Designing a minibinder against a UspA domain-containing protein

How does a small helical protein hold on to a surface where greasy and charged side chains lie side by side? It has to cover the hydrocarbon, which water solvates poorly, without stranding the charges, which water solvates very well. That is the problem posed by this largely helical site on a UspA domain-containing protein from Spirochaetota. Every structure and every effect on binding described here is a computed prediction, and none has been measured.

The target sequence: MQKIYIPICGATEAKRAIQKGIETAKRFDLEVVVINVVDQESINKLQRYKIFIDEESAMFTDSLKRDAEKYLHYAEKIAEQTGIAVTKVLLEGDPFSEILEYIKNDSADIKLVCIAKRRESQDCRDLFGVVERKLLSQTDFDLIVTGEQ

The starting binder, 73 residues long: NLYEILKRRFREAGRGFDVFSEQIRERVREFLRRYRNDDEALEEVLEILVDIVREKREDIEFDEEEEEEEEDN

The predicted pose of the binder on its target:
């Protein structure tokens, strides 16, 4: 059983990673898992520093959940257009920790992770977001990094 | 000086910071004053705030692209 995981780490890069991951899965007959993490850790930090109050934290959490559902729905739409199934995963917590833990605990013989580099970066150090940079440091799975084309 | 750099970045992101209420923006200004000598706190909070602004802008772009695709049939 061979899987490709597509962590959604930002809206702009999400479409490219989803499209490439699904195309790759179709070509190589892989099962697709699309993961979105609601970044509750960042909201908790803003609350601890007294930047957010309880009501604002709840409102931002709800907004992030709605965004996550939208991105997961887009992935499902692309998969249907391509003729393959997708597993949608919504998690809450620290994005890197939740993504890593999910992939480590998931059952698969071969695990690929698809991420996208930032489109308009002119600084090579800014090619990836924080979560993607952490994923690149992992040795437990293989990565596919999408280009523009 | 890290505090001055971060204060400048907050001002430069300010046109996008209208995603935050005036009450939140005032609490950010108080945070900057209170933690002005705490580089670790400043970096941590600024990174989160800039990411929120970036994600909101990207979400708007996502919605605009979806609307265009639906209209194209």
């Amino acid at each position: 059983m061979q899987k490709i995981y597509i962590p959604i780490c930002g809206a702009t890069e999400a479409k490219r990673a989803i499209q490439k991951g699904i195309e790759t899965a179709k070509r190589f007959d892989l099962e697709v898992v699309v993961i979105n993490v609601v970044d509750q850790e960042s909201i908790n930090k803003l609350q601890r520093y007294k930047i957010f109050i309880d009501e604002e934290s709840a409102m931002f959490t709800d907004s992030l959940k709605r965004d996550a559902e939208k991105y997961l729905h887009y992935a499902e739409k692309i998969a249907e257009q391509t003729g393959i199934a997708v597993t949608k995963v919504l998690l809450e917590g620290d994005p890197f920790s939740e993504i890593l833990e999910y992939i480590k605990n998931d059952s698969a013989d071969i695990k690929l992770v698809c991420i996208a580099k930032r489109r308009e970066s002119q600084d090579c150090r800014d090619l990836f977001g924080v979560v993607e940079r952490k994923l690149l440091s992992q040795t437990d799975f293989d990565l596919i990094v999408t280009g523009e084309q | 000086n890290l505090y001055e750099i971060l204060k400048r970045r907050f001002r430069e992101a300010g046109r996008g910071f209208d995603v935050f209420s005036e009450q939140i923006r005032e609490r950010v200004r108080e945070f900057l004053r209170r933690y002005r000598n705490d580089d670790e706190a400043l970096e941590e909070v600024l990174e989160i705030l800039v990411d929120i602004v970036r994600e909101k802008r990207e979400d708007i772009e996502f919605d605009e692209e979806e609307e265009e695709e639906e209209e194209d049939n």

In the starting model, the binder's second and third helices lie against the target's L46, Y49, I51, F52 and F60. Further along, the third helix meets the target's Y71 and Y74, among the lysines K15, K70 and K77. A script chooses the substitutions, always in the binder, and each candidate is made from the running best and compared with it.

1. I52F+E55L+D59A+E71D gives a predicted gain and becomes the running best. Binder I52 touches only the target's F60, whereas the larger phenylalanine also reaches S42, I43 and L46. D59A gives up a salt bridge to target K70 and a hydrogen bond to Y71, but takes a negative charge away from target D67, where the alanine now packs. Positions 55 and 71 contribute little contact. Fuller packing and less repulsion are plausible reasons, though we cannot divide the credit.

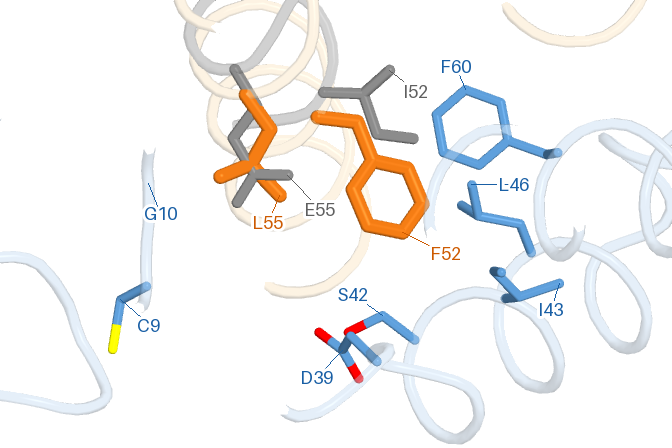
I52F and E55L near the target's C9, G10, S42, I43, L46 and F60, with old side chains gray, new ones orange and target residues blue. Throughout, dashed lines are the polar contacts of just the one model drawn; the text follows the consensus of the predictions, so the two can differ.

2. With I24T+E66H, predicted binding is about the same, and the running best stays. Threonine keeps the isoleucine's packing on target F52 and E56 and adds a hydrogen bond to E56. Histidine trades the glutamate's salt bridges to target K15 and K77 for packing on Y74. These changes may offset each other, or each may matter little.

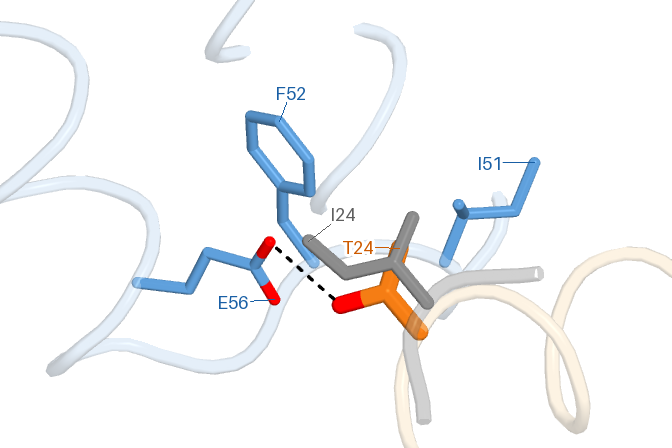
I24T beside the target's I51, F52 and E56.

3. N1S+E68F leaves the ranking essentially unchanged and is not kept. Neither position has a lasting contact with the target, before or after, so the new aromatic ring has no evident partner.

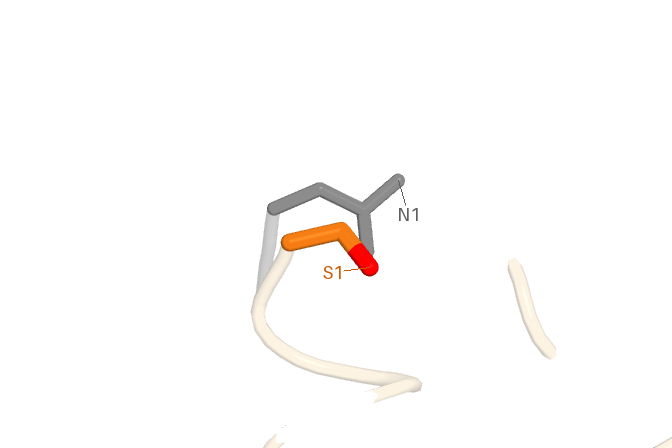
N1S, with no target residue close enough to draw.

4. For D63N+E66N, the predicted effect is neutral. Both acids become amides. Binder N63 hydrogen-bonds to target K70 in place of a salt bridge, while N66 loses the bridges to K15 and K77 and only grazes the surface. Exposed ion pairs compete with water, which may explain why these seem dispensable.

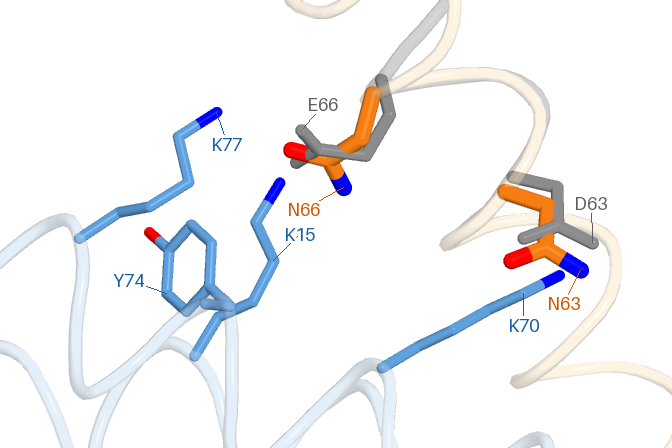
D63N and E66N near the target's K15, K70, Y74 and K77.

5. E44D+F52A+A59L+F62L brings a large predicted loss. Alanine at binder position 52 loses the ring's packing on target S42, I43, L46 and F60, and the shorter D44 keeps its salt bridge to K45 but drops the hydrogen bond to Y49. Binder L62 holds target K15, Y71 and Y74 without reaching A11, while L59 adds K70 and Y71. The emptied space at 52 is my main suspect, although nothing isolates it.

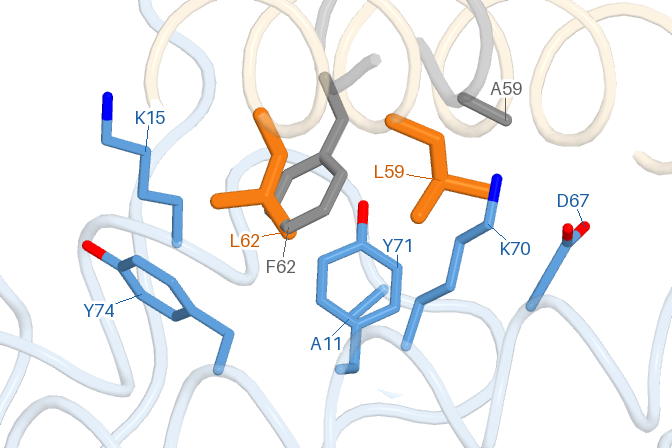
A59L and F62L among the target's A11, K15, D67, K70, Y71 and Y74.

6. D63N+E68F ranks level with the running best, which stays in place. Again the salt bridge from binder position 63 to target K70 becomes a hydrogen bond, and F68 finds no steady partner. A neutral polar group appears sufficient beside this lysine.

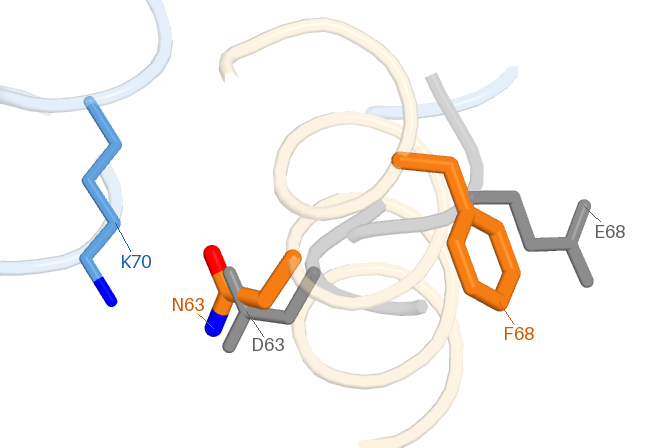
D63N and E68F, with the target's K70.

7. E66N+E68F produces no clear predicted change. The asparagine merely brushes target K15, having lost the glutamate's pairing with K15 and K77, and position 68 remains out of contact.

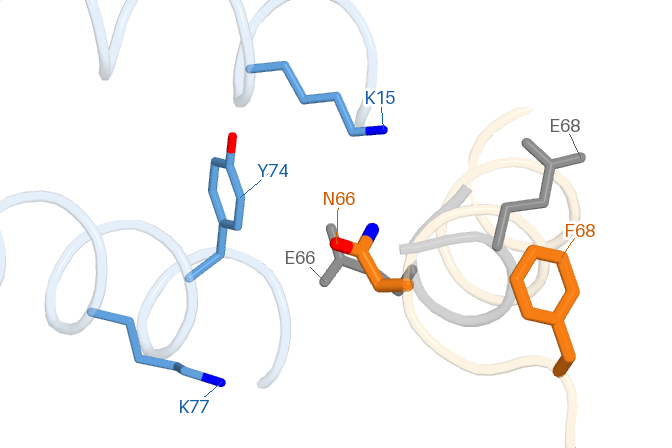
E66N and E68F, with the target's K15, Y74 and K77.

8. The predicted effect of Y3F+E66N is negligible. Binder position 3, in the first helix, has no stable contact with or without its hydroxyl. Here N66 has none either, which strengthens the inference that the salt bridges of binder E66 add little.

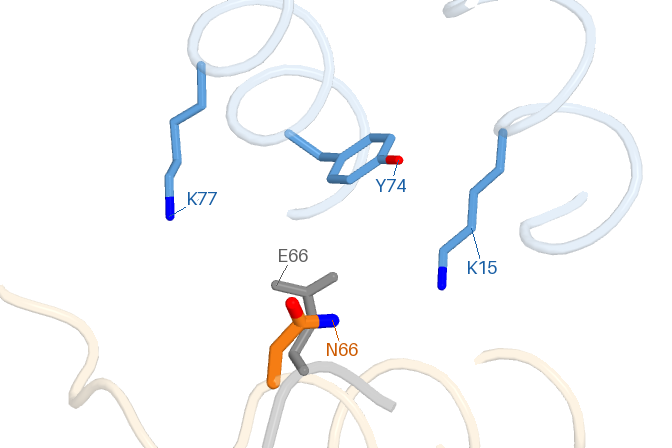
E66N near the target's K15, Y74 and K77.

9. Y35V+I48Y is predicted to impair binding. Binder Y35 packs on target Y49, and the short valine no longer does. Tyrosine at 48 meets the same target residues as isoleucine, S42, K45 and L46, but its neighbours change: binder A41 leaves target Y49, and binder F52 leaves S42. Lost reach at 35, crowding at 48, or both could be responsible.

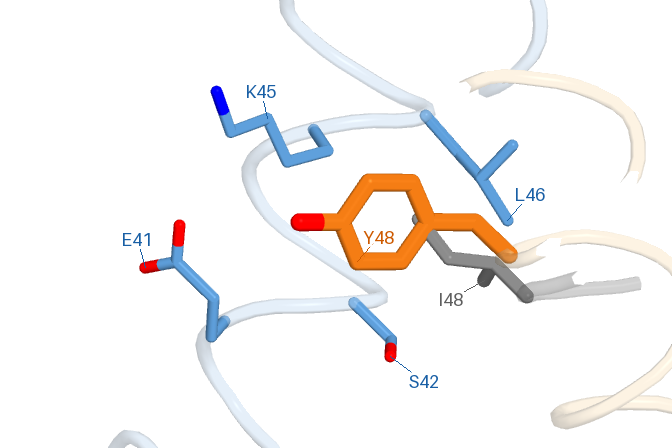
I48Y beside the target's E41, S42, K45 and L46.

10. R34E+E66N ranks neither higher nor lower to any clear degree. Binder R34 only skims target K50, and reversing its charge creates no steady salt bridge. N66 again loses the lysine contacts at no apparent cost.

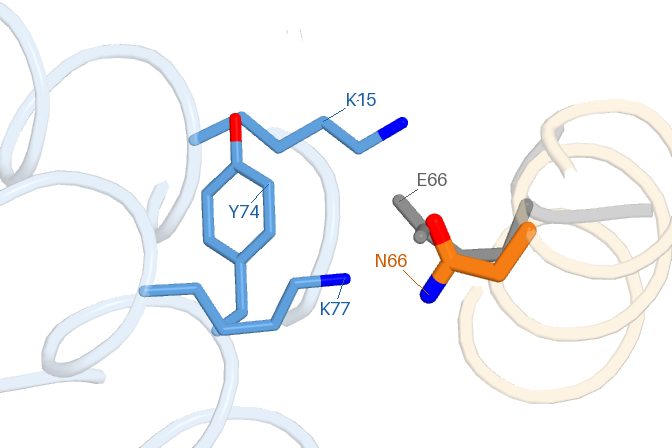
E66N with the target's K15, Y74 and K77.

11. D39I+E64R yields a predicted gain and is carried forward as the running best. Neither binder position touches the target consistently, before or after. Elsewhere, binder V45 gains packing on target L46, and binder R54 hydrogen-bonds to the backbone of C9. Removing two acids from a very acidic binder might influence how its helix sits, but direct contacts do not explain the result.

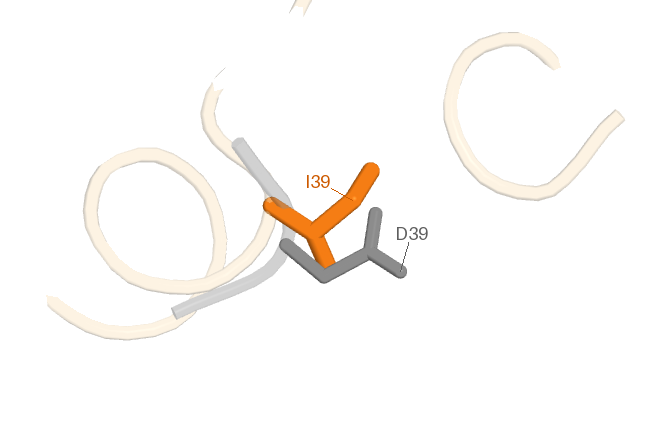
D39I, with no target residue near enough to show.

12. For L49R+R54E+K56Y+E58S, the predicted effect is strongly negative. Arginine at 49 abandons the leucine's hydrophobic contact with target L46. Tyrosine at 56 still packs on target F60, but loses the lysine's hydrogen bond to S63 and salt bridge to D67. Binder E54 exchanges a hydrogen bond to the backbone of target C9 for one to T12, and S58 loses the glutamate's bonds to A11 and T12. With packing and polar anchors disturbed together, no single cause stands out.

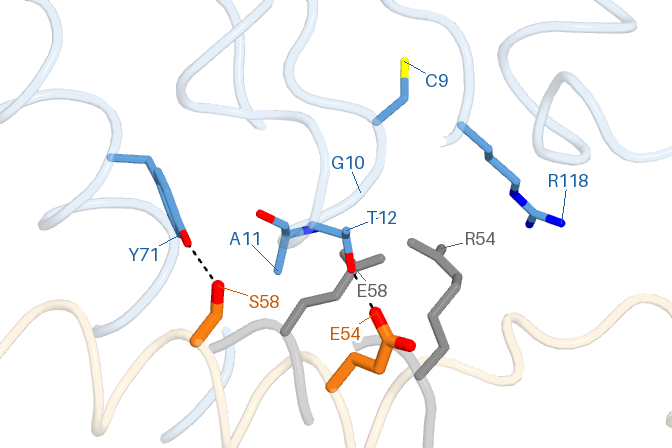
R54E and E58S near the target's C9, G10, A11, T12, Y71 and R118.

13. A41G+F62I makes little predicted difference, so the running best stands. Glycine retains only a faint contact with target Y49, where alanine packs. Isoleucine at 62 lets go of target A11 and K70 but keeps K15, Y71 and Y74, while binder L55 gains contact with Y71. Position 62 thus seems able to do without a ring, at least in this combination.

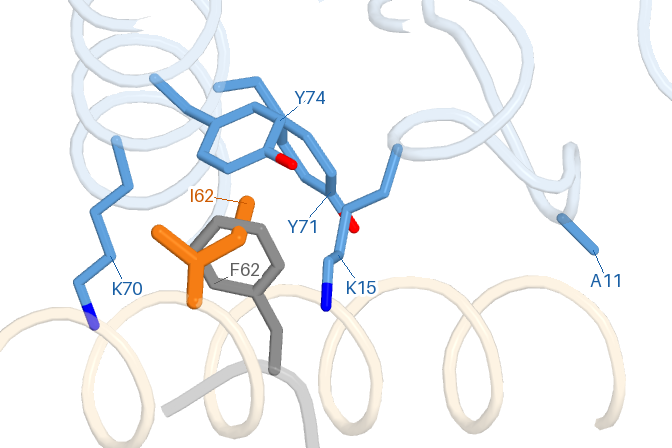
F62I against the target's A11, K15, K70, Y71 and Y74.

14. F20M+Y35L+L49E+F62Y ranks far lower. The modelling finds no reliable placement for this binder, so we cannot describe its new contacts. In the running best, all four positions pack on the target: 20 on F60, 35 on Y49, 49 on L46, and 62 around Y71 and Y74. A carboxylate against target L46 would be chemically unfavourable, but that explanation remains a guess.

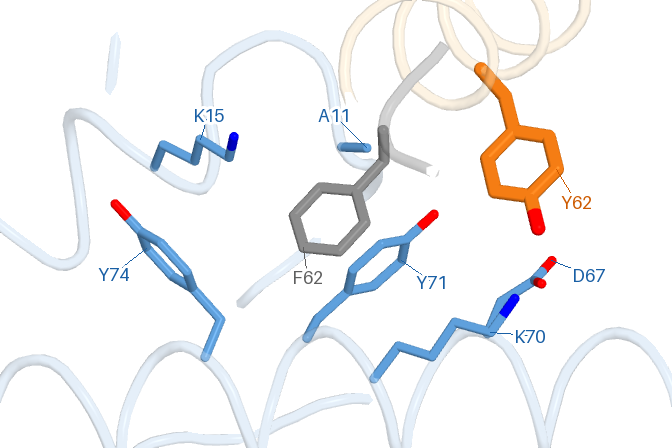
F62Y, with the variant laid onto the earlier design's pose, near the target's A11, K15, D67, K70, Y71 and Y74.

15. V45Y+F62I is predicted to impair binding greatly. Binder V45 fits against target L46, Y49 and I51, while tyrosine loses I51 and picks up K45. Binder A41 and E44 also lose interactions with target Y49, and new salt bridges to R118 and R133 fail to compensate. Since I62 makes the same contacts as in candidate 13, where it is tolerated, excess bulk at 45 is the likelier cause.

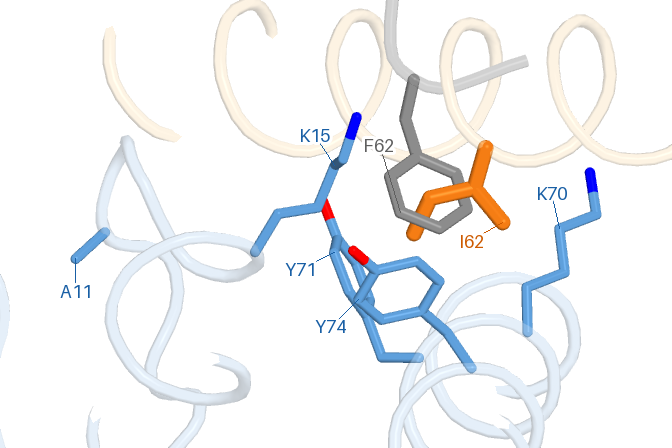
F62I beside the target's A11, K15, K70, Y71 and Y74.

16. I48R+F52L leaves predicted binding much as it is and is not adopted. Arginine preserves the packing on target S42, K45 and L46 and adds a hydrogen bond to S42, despite bringing a positive charge near K45. Leucine loses target I43, L46 and F60, touching S42 and the target's own F52 instead. A smaller hydrophobic residue can apparently serve at binder position 52, though the arginine may be masking a cost.

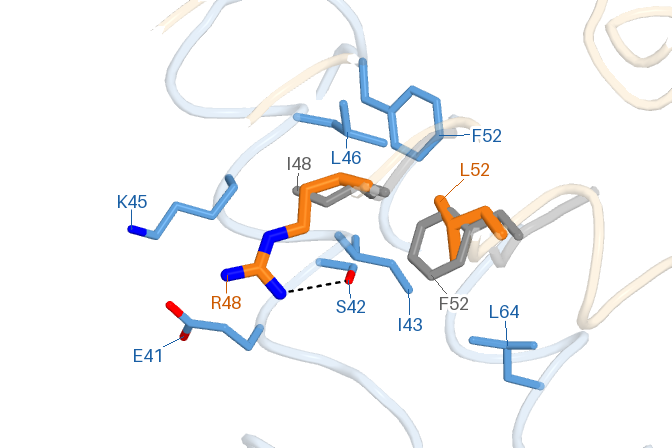
I48R and F52L near the target's E41, S42, I43, K45, L46, F52 and L64.

17. K56D+F62M results in a predicted loss. Binder K56 lays its hydrocarbon chain on target F60 and offers its amine to S63 and D67. Aspartate loses all of this and puts a negative charge near D67. Methionine keeps most of the phenylalanine's contacts, apart from target A11, so I suspect the charge reversal more, although binder R54 and E58 also lose hydrogen bonds to the target backbone.

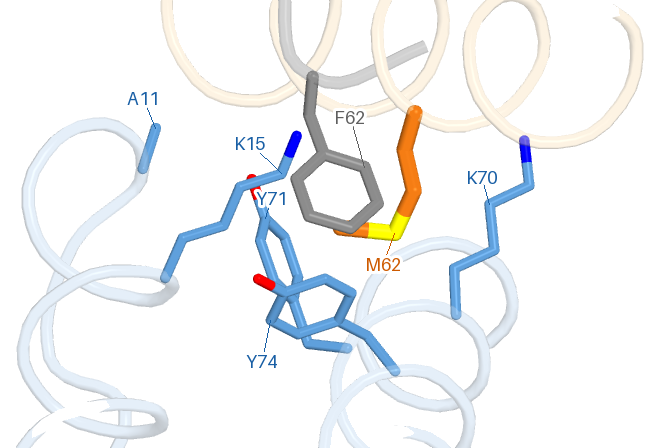
F62M among the target's A11, K15, K70, Y71 and Y74.

18. Y35M+E68F is predicted to improve binding and becomes the running best. Methionine packs on target Y49, as tyrosine does, and F68 has no steady contact. Earlier candidates containing E68F are all neutral, which hints that the flexible methionine helps. They have a different background, however, and the contacts reveal no clear reason for the gain.

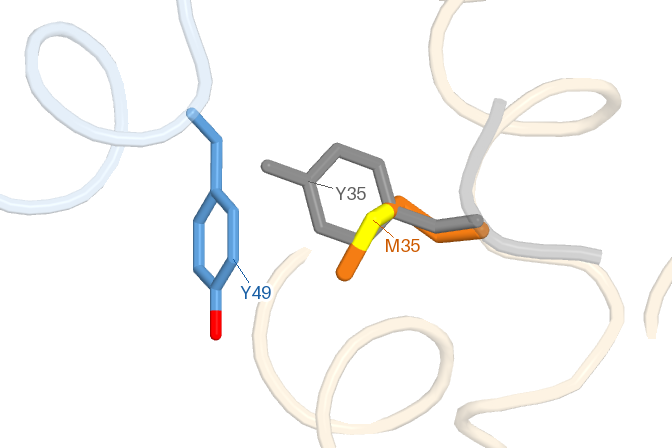
Y35M beside the target's Y49.

Candidate 18 is the best design overall. It carries Y35M+D39I+I52F+E55L+D59A+E64R+E68F+E71D, ranks far higher than the start, and has a confidently predicted interface.

The final sequence: NLYEILKRRFREAGRGFDVFSEQIRERVREFLRRMRNDIEALEEVLEILVDFVRLKREAIEFDREEEFEEDDN

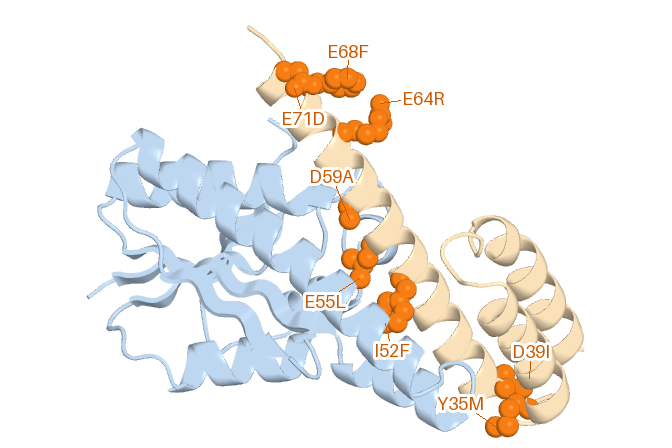
The whole final complex, with the target pale blue, the binder pale orange and side chains that differ from the start as orange spheres.

So what does this target want? Bearing in mind that every candidate changes several positions, the predictions favor continuous hydrophobic cover over its L46, Y49, I51, F52 and F60. Binder F20, I24 and F31 supply part of it, with R27 pairing with target E56. They favor a compact valine at binder position 45, leucine at 49, a substantial hydrophobic residue such as phenylalanine at 52, and enough reach at 35, as with methionine, to meet target Y49.

Further along the binder, the predictions favor lysine at 56 and alanine at 59 beside target D67, R54 and E58 bonding to the target's C9 to T12 stretch, and a nonpolar side chain at 62 against target Y71 and Y74. The acids at binder positions 63 and 66 appear optional. The changes to avoid, judging from the lower-ranking combinations, are tyrosine at 45 or 48, a charge at 49, a short side chain at 35 or 52, and an acid at 56.